# A helical minibinder against a MarR family regulator

A proline sits within a helix of our target, a DNA-binding MarR family transcriptional regulator from Actinomycetes. Around it lie leucine, methionine and arginine side chains, with a short loop just beyond.

Target sequence: MSGAMGWSGMPEQQPDGHGIVEPSTRIAYLVRMLANALNQQVEQALRPVGLTQAQLAALGQLAICAEGWLSGAELGRRAGITAQGMSTALAGLQSRGLVERGPHPSRGRVIRVWITEDGRRLLERAQRLTAPVDMRATALLSVDEQRQLREFLLRAMAGVGVQAPGTEETA

Starting 64-residue binder: MTNEEQLEMVNGQIEFFQGELEEALESGDKELIKDARKALIETIELKILLEARIKREEEEEENQ

This is the structural model for those sequences.
């Protein structure tokens, strides 16, 4: 498609061979753009309930944990945020009566965190407020394409050392 | 989720936001009303997008 040899013009030495890559050709860049848009939409969706994404993650983990409680350290690991970020999130949740903390009755140095009934109610509402954001992200994909995208994302996550939620083994 | 399950879910989301808007209107809180109306409209738009995608899939299957 390029013209005859020597007629590419003076501005660039090679139309396709320059050192600048168009951002849209990089899958990692597209993933970052999508993640940023989704994060903004989730934050906007959560405005009526006044929850941060870290607080939503904490409530969600507490609601599904088998023992009915988690330590702040375990919450941070499951939510994928720093210890300081989780501490801040929990303080806000506790001040609103959405979680409580207390010593473990038989593990004296462990501080249990558990969700309250008010916390469960707010979590349910928050999940409904945010559910369309998740669905919109894949609305243009067929069911089969959604399944494939999930598999591709999980493999990409493994490649950069990110452990998928609920994954027991990786291929 | 199947296409039918996705349509059922988005219909439930619309009903949820209709309720959110009704509560916001009763409260008189202008910011809550604004947020609820926007969310409802966006969820209806999501349903339209989903329906269009499903229609394209059905047309492609008929042409095979």
């Amino acid at each position: 498609m390029s013209g005859a040899m020597g007629w590419s013009g003076m501005p660039e030495q090679q139309p396709d061979g320059h050192g600048i890559v168009e951002p849209s050709t990089r899958i990692a860049y597209l993933v970052r753009m999508l993640a940023n848009a989704l994060n903004q939409q989730v934050e906007q969706a959560l405005r009526p309930v006044g929850l941060t994404q870290a607080q939503l993650a904490a409530l969600g983990q507490l609601a599904i944990c088998a023992e009915g409680w988690l330590s702040g350290a375990e919450l941070g690991r499951r939510a994928g945020i720093t210890a300081q970020g989780m501490s801040t999130a929990l303080a806000g949740l506790q001040s609103r009566g959405l979680v409580e903390r207390g010593p473990h009755p038989s593990r004296g140095r462990v501080i249990r965190v558990w969700i309250t009934e008010d916390g469960r109610r707010l979590l349910e509402r928050a999940q409904r407020l945010t559910a369309p954001v998740d669905m919109r992200a894949t609305a243009l994909l067929s069911v089969d394409e959604q399944r494939q995208l999930r598999e591709f994302l999980l493999r990409a996550m493994a490649g950069v050392g990110v452990q998928a939620p609920g994954t027991e083994e990786t291929a | 989720m199947t296409n039918e399950e996705q349509l059922e879910m988005v219909n439930g989301q619309i009903e949820f936001f209709q309720g959110e808007l009704e509560e916001a209107l009763e409260s008189g809180d202008k910011e809550l009303i604004k947020d609820a109306r926007k969310a409802l409209i966006e969820t209806i738009e999501l349903k339209i997008l989903l329906e269009a995608r499903i229609k394209r899939e059905e047309e492609e299957e008929e042409n095979q």

All gains and losses in binding, like the structures, come from computation rather than experiment. Each mutant is compared with its parent, the best design so far. Substituted residues always belong to the binder, and their contact partners to the target.

## The surface around target Pro132

Q: Glu42 and Leu50, in the binder's second helix, graze Arg136 and Ala139 respectively. What happens with Glu42 to Pro and Leu50 to Ala?

A: Predicted affinity is much lower, and no reliable binding arrangement emerges. Proline probably disrupts the helix, though the smaller Ala50 may contribute.

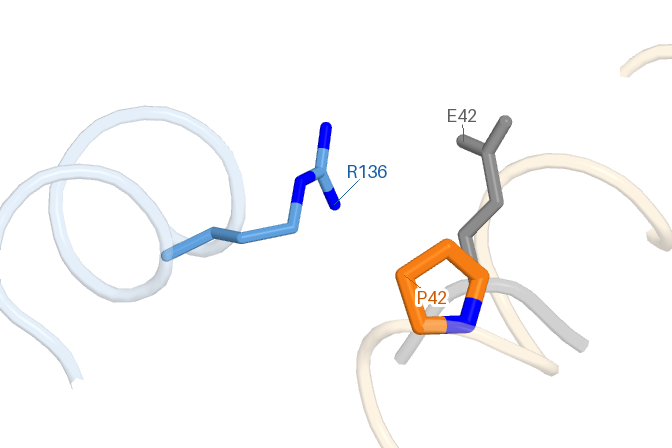
Glu42 to Pro beside Arg136, with the old side chain gray, the new one orange and the target blue. Here and below, any dashes link polar atoms that lie close in one sampled model; a bond that most other predictions lack is treated as absent in the text.

Q: Met1 and Glu42 hardly reach the target, Phe17 rests on Leu129 and Pro132, and Asp35 forms a salt bridge with Arg47. What about Met1 to Pro, Phe17 to Tyr, Asp35 to Phe and Glu42 to Gln?

A: This mutant has far lower predicted affinity. Tyr17 hydrogen-bonds to the Leu129 backbone and Phe35 meets Ala45, Pro48 and Leu129, so the contacts offer no clear explanation.

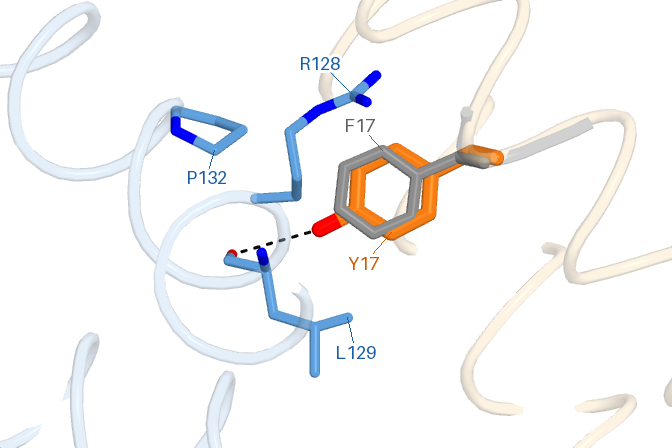
Phe17 to Tyr near target Arg128, Leu129 and Pro132.

Q: Glu20 pairs with Arg125, while Lys38 brushes Gln44. How do Glu20 to Arg and Lys38 to Arg fare?

A: Predicted affinity is lower. Arg20 lies near Arg125, Arg38 lies near Arg47, and the salt bridges to both target arginines disappear. Charge repulsion is the likely cause.

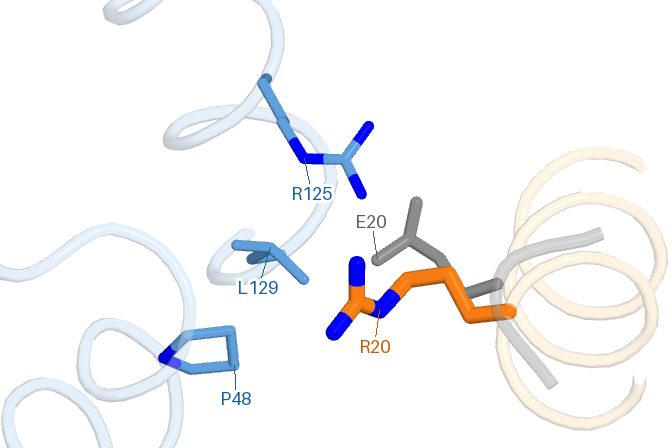
Glu20 to Arg among target Pro48, Arg125 and Leu129.

Q: In the first helix, Met9 leans on Met135 and Phe17 covers Leu129 and Pro132. What follows from Met9 to Val and Phe17 to Lys?

A: Much lower predicted affinity, with the binder's placement uncertain. Putting a charge against that nonpolar patch is plausibly costly, although Val9 is not tested separately.

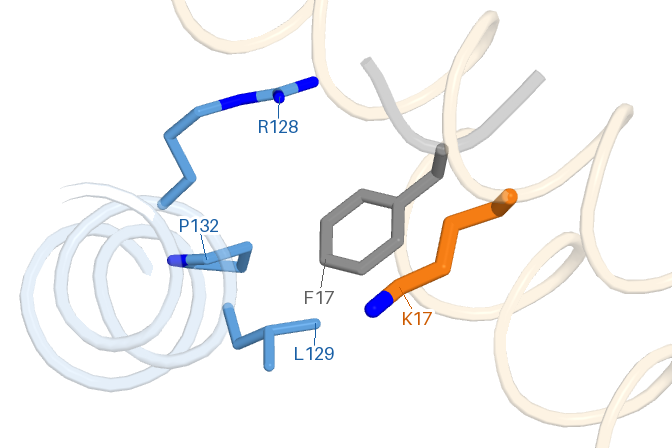
Phe17 to Lys beside target Arg128, Leu129 and Pro132.

## The target loop and nearby Met135

Q: Arg53 hydrogen-bonds to the loop backbone at Ala139 and Leu141, and Asp35 pairs with Arg47. What do Asp35 to Ser and Arg53 to His do?

A: They leave predicted affinity far lower. His53 still touches Leu140 and Leu141 but seems too short for the backbone bonds, and Ser35 gives up the salt bridge.

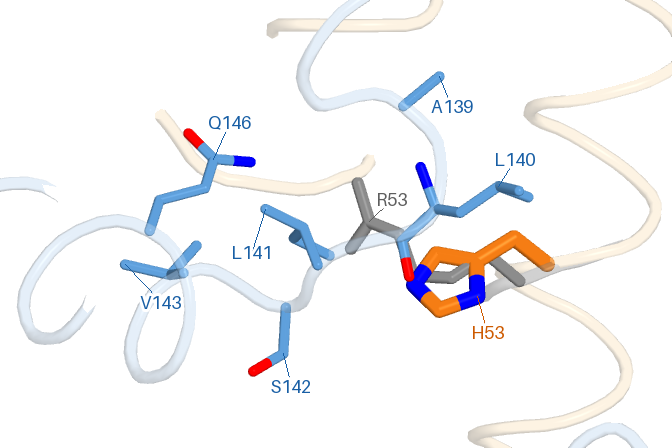
Arg53 to His at the target loop, Ala139 through Ser142.

Q: Glu42 skims Arg136, and Glu57 lies against Ser142. Suppose both shorten, with Glu42 to Ser and Glu57 to Asp?

A: Predicted affinity is about the same, so the parent stays. Asp57 keeps the Ser142 contact, and Ser42 adds hydrogen bonds to Arg136 without evident benefit.

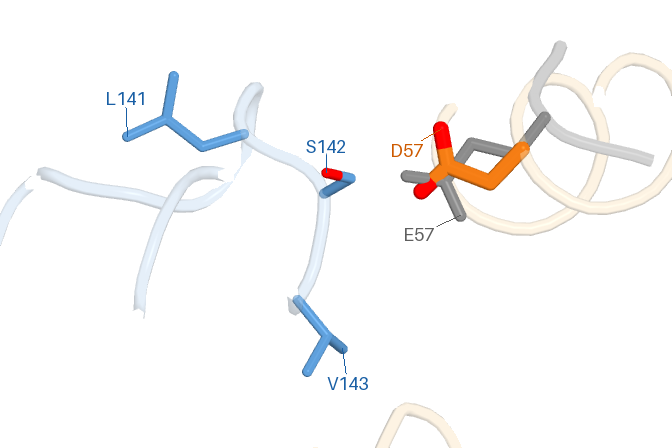
Glu57 to Asp beside target Leu141, Ser142 and Val143.

Q: Val10 contacts Met135, and Glu20 bridges to Arg125. What comes of Val10 to Met and Glu20 to Val?

A: Predicted affinity ends up much lower, with no dependable model of the complex. Valine cannot form the salt bridge, and the longer Met10 may crowd its neighbors.

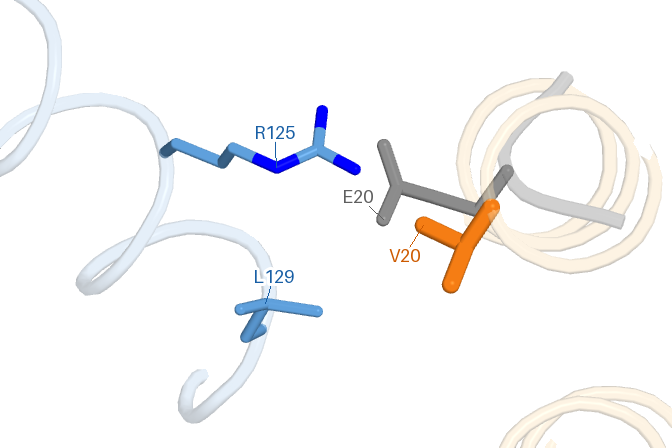
Glu20 to Val near target Arg125 and Leu129.

Q: Met9 sits on Met135, and Glu57 on Ser142. How about Met9 to Glu with Glu57 to Asp?

A: Predicted affinity is higher, and this mutant becomes the parent. Both contacts persist, and binder Leu50 now reaches Met135. Asp57 brings no gain alongside Ser42, which hints at Glu9, but the chemical reason is unclear.

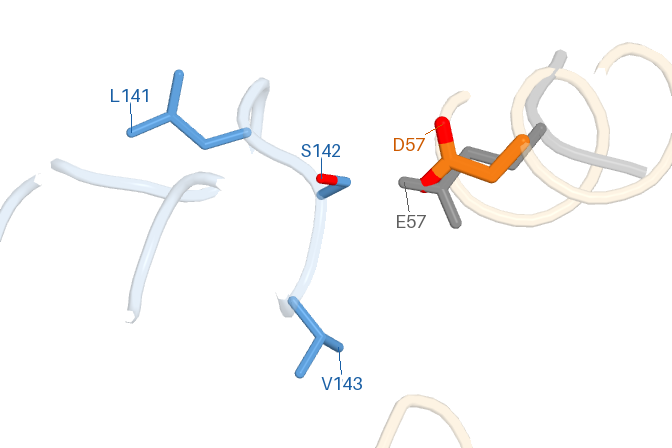
Glu57 to Asp next to target Leu141, Ser142 and Val143.

## The central helix and the Pro48 flank

Q: Gln13 touches Ala131 and Pro132, Lys38 hydrogen-bonds to Gln44, Glu42 grazes Arg136, and Leu46 nestles among Pro132, Met135 and Arg136. What of Gln13 to Val, Lys38 to Met, Glu42 to His and Leu46 to Phe?

A: Predicted affinity is far lower, and the binder finds no convincing position. Phe46 may be too bulky for this central spot, but any of the four could contribute.

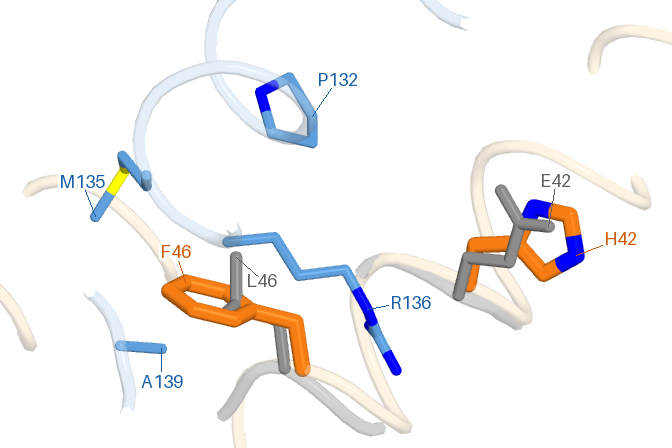
Leu46 to Phe and Glu42 to His near target Pro132, Met135 and Arg136.

Q: Glu22 has no lasting partner, while Asp35 pairs with Arg47. Where do Glu22 to Arg and Asp35 to Phe lead?

A: To essentially unchanged predicted affinity, and neither is kept. Phe35 lies on Ala45, Pro48 and Leu129, so nonpolar contact may offset the lost salt bridge.

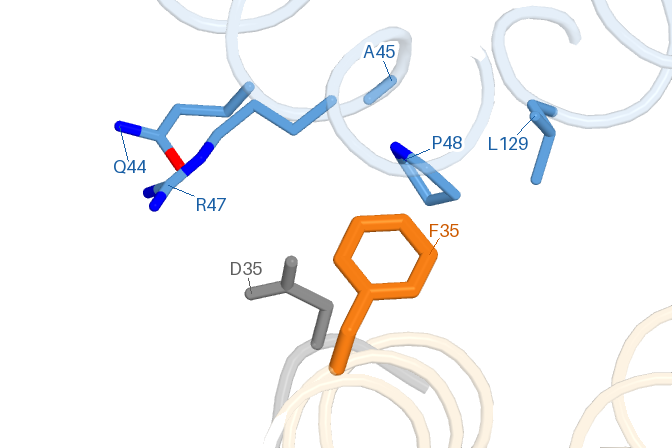
Asp35 to Phe among target Ala45, Arg47, Pro48 and Leu129.

Q: Val10, Gln13 and Phe16 line the target helix from Arg128 to Met135, and Asp57 meets Ser142. What happens with Val10 to Phe, Gln13 to Tyr, Phe16 to Asp and Asp57 to Leu?

A: The result is much lower predicted affinity and no trustworthy complex. Adding two rings while replacing another with a charge may spoil the first helix's fit.

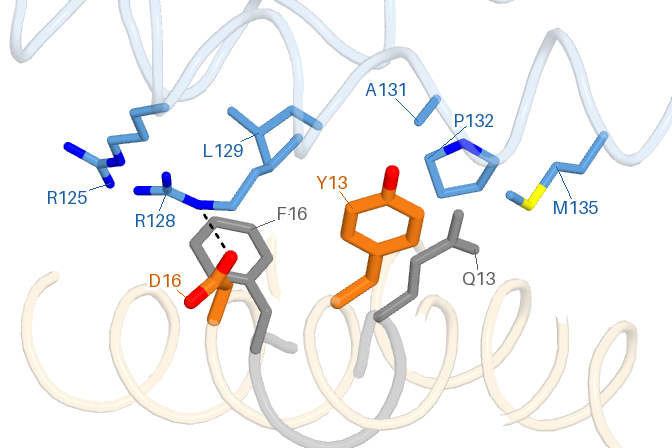
Gln13 to Tyr and Phe16 to Asp along target Arg128, Leu129, Ala131 and Pro132.

Q: Asn3 brushes Val143, Gln6 hydrogen-bonds to Gln146, Glu9 touches Met135, and Glu20 pairs with Arg125. What about Asn3 to Asp, Gln6 to Met, Glu9 to Lys and Glu20 to Ile?

A: Predicted affinity is lower. The binder sits differently, with Ile20 against Gly72, Ala73 and Ala83 and the other three lacking steady partners. The lost polar contacts may have helped orient it.

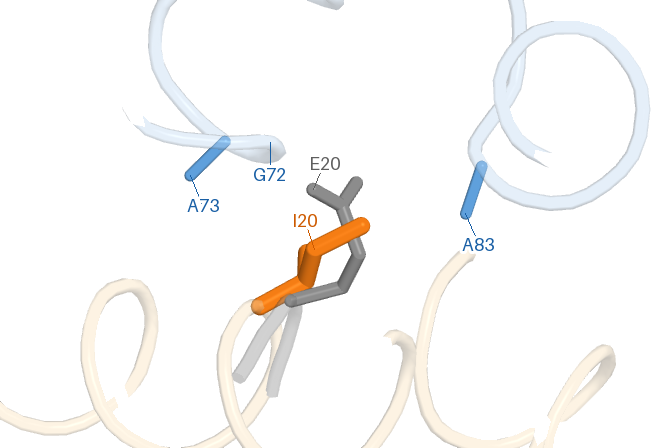
Glu20 to Ile near target Gly72, Ala73 and Ala83, with the old binder overlaid on the new pose.

Q: Gln13 rests on Ala131 and Pro132, and Asp35 bridges to Arg47. How do Gln13 to Leu and Asp35 to Phe fare together?

A: They give higher predicted affinity, and both pass into the parent. Leu13 spans Arg128, Ala131 and Pro132, and Phe35 again covers Ala45, Pro48 and Leu129, though binder Leu32 and Leu50 lose contacts. Since the mutant pairing Phe35 with Arg22 is neutral, leucine's fit on a largely nonpolar surface is the likelier cause.

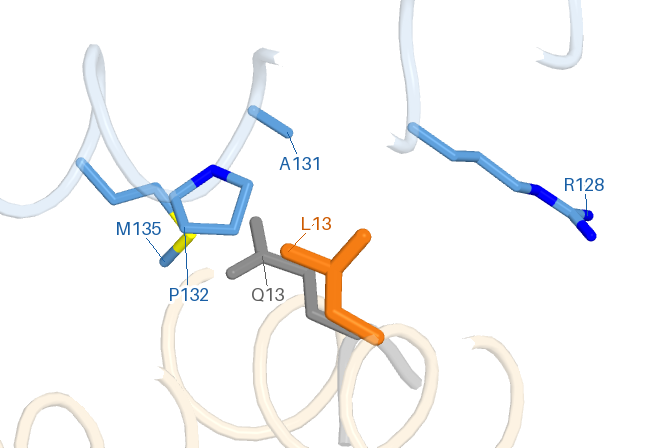
Gln13 to Leu beside target Arg128, Ala131 and Pro132.

## Target Arg136 and its neighbors

Q: Glu22 and Glu31 lack steady partners, Glu42's backbone hydrogen-bonds to Arg136, and Leu50 touches Ala139. What follows from Glu22 to Lys, Glu31 to Lys, Glu42 to Tyr and Leu50 to Ile?

A: Predicted affinity is higher, and all four are carried forward. Tyr42 lies across Pro132, Val133 and Arg136 and hydrogen-bonds to Gln41. Binder Thr43 now meets Pro132, and binder Glu45 pairs with Arg136. Tyrosine's broad ring and polar tip probably help, though no mutant isolates it.

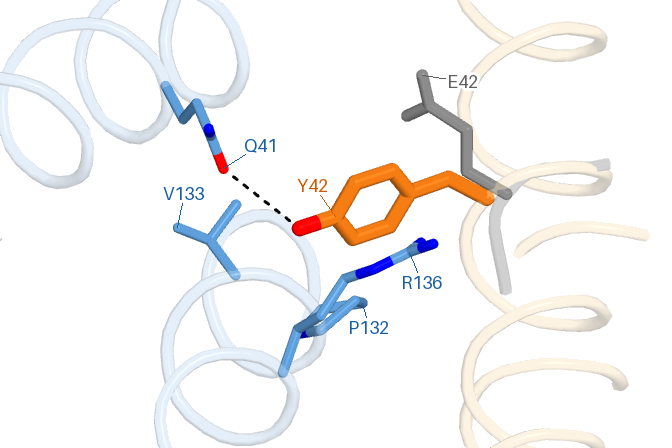
Glu42 to Tyr among target Gln41, Pro132, Val133 and Arg136.

Q: Leu13 covers Arg128, Ala131 and Pro132, and Glu45 pairs with Arg136. What do Leu13 to Trp and Glu45 to Val bring?

A: Lower predicted affinity. Trp13 trades Arg128 for Met135, while binder Glu9, Phe16 and Thr43 lose contacts. The large ring may displace its neighbors, and the missing salt bridge could matter too.

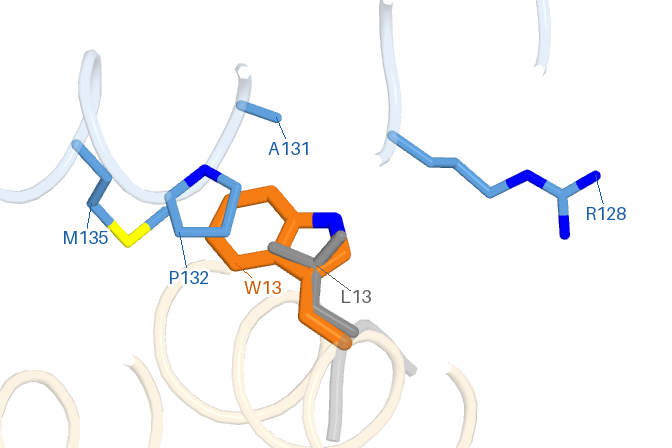
Leu13 to Trp near target Arg128, Ala131, Pro132 and Met135.

Q: Leu49 lies against Arg136 and Leu140, and Asp57 against Ser142. How about Leu49 to Ile and Asp57 to Ile?

A: Predicted affinity hardly moves, and the parent is retained. Ile49 adds Ala139 to its contacts and Ile57 still meets Ser142, suggesting some tolerance at both positions.

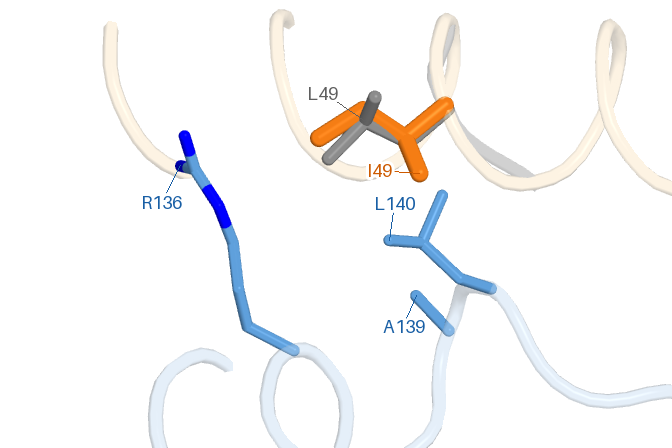
Leu49 to Ile beside target Arg136, Ala139 and Leu140.

## The patch at target Leu129 and Pro132

Q: Leu13, Phe17 and Tyr42 surround Pro132, while Ile14 has no steady target contact. What comes of Leu13 to Gln, Ile14 to Val, Phe17 to Ala and Tyr42 to Ser?

A: Predicted affinity comes out lower. Ala17 loses touch with the target and binder Glu45 loses its salt bridge, although Ser42 hydrogen-bonds to Arg136. Reduced nonpolar cover around the proline is a reasonable explanation.

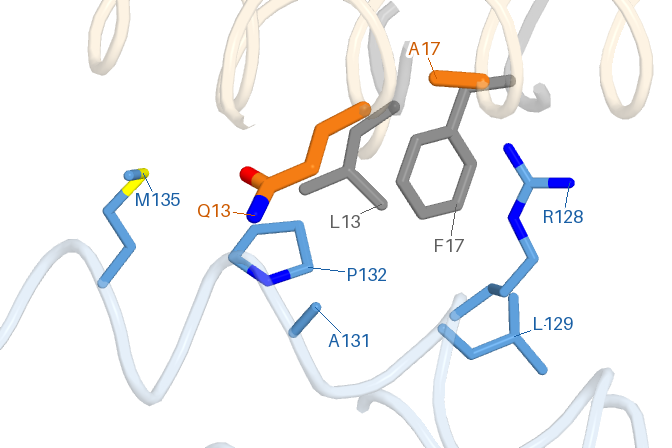
Leu13 to Gln and Phe17 to Ala near target Arg128, Leu129 and Pro132.

Q: Val10 skims Met135, Phe16 covers Arg125, Arg128 and Leu129, Tyr42 lies on Pro132, and Arg53 holds the loop backbone. What of Val10 to Ile, Phe16 to Arg, Tyr42 to His and Arg53 to Gln?

A: Predicted affinity is far lower, with no credible bound structure. Arg16 would face like charges and Gln53 has less reach, so several losses may add up.

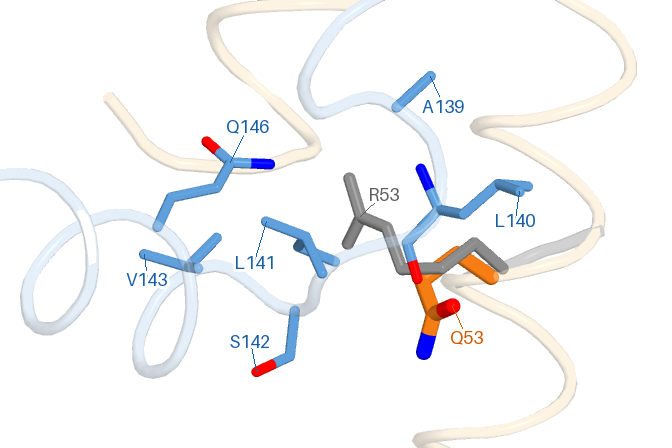
Arg53 to Gln near target Ala139 through Ser142, with the mutant overlaid on the parent's pose.

Q: Phe16 spreads over Arg125, Arg128 and Leu129, while Ile50 only brushes Met135 and Ala139. What happens with Phe16 to Asp and Ile50 to Glu?

A: Predicted affinity is much lower. Asp16 gains a salt bridge to Arg128 but leaves Arg125 and Leu129, and binder Phe35 slips off Ala45 and Leu129. A charge pair seems a poor replacement for the ring, though Glu50 may share the blame.

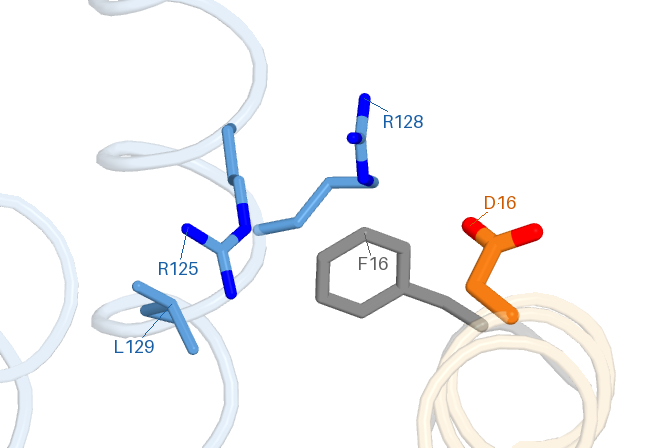
Phe16 to Asp beside target Arg125, Arg128 and Leu129.

## The whole interface

The best design carries Glu9, Leu13, Lys22, Lys31, Phe35, Tyr42, Ile50 and Asp57, and its predicted affinity is far higher than the starting binder's.

Its sequence: MTNEEQLEEVNGLIEFFQGELKEALESGDKKLIKFARKALIYTIELKILIEARIKRDEEEEENQ

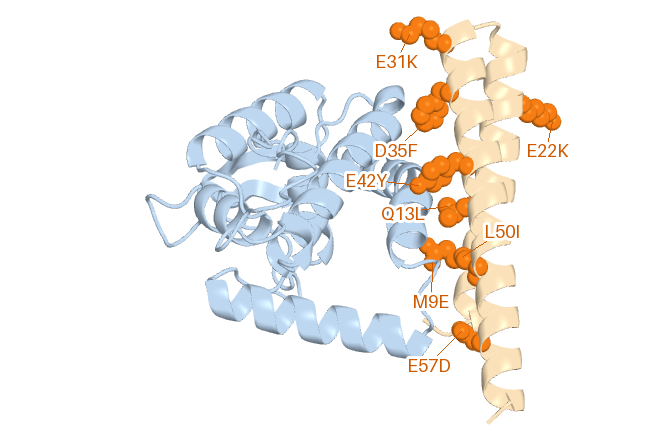
The final complex, with the target pale blue, the binder pale orange and side chains that differ from the start as orange spheres.

The predictions favor nonpolar cover around target Leu129 and Pro132, supplied by binder Leu13, Phe16, Phe17, Tyr42 and Leu46, with Phe35 extending it toward target Pro48. At the edges they favor acidic residues at binder positions 20 and 45, facing target Arg125 and Arg136, and a long hydrogen-bond donor, Arg53, against the loop backbone. Binder positions 49 and 57 appear more forgiving.

Because substitutions come in groups, the warnings are inferences. The predictions lean against proline within the second helix, charges replacing the rings at 16 and 17, oversized side chains at 13 and 46, and positive charges facing the target's arginines.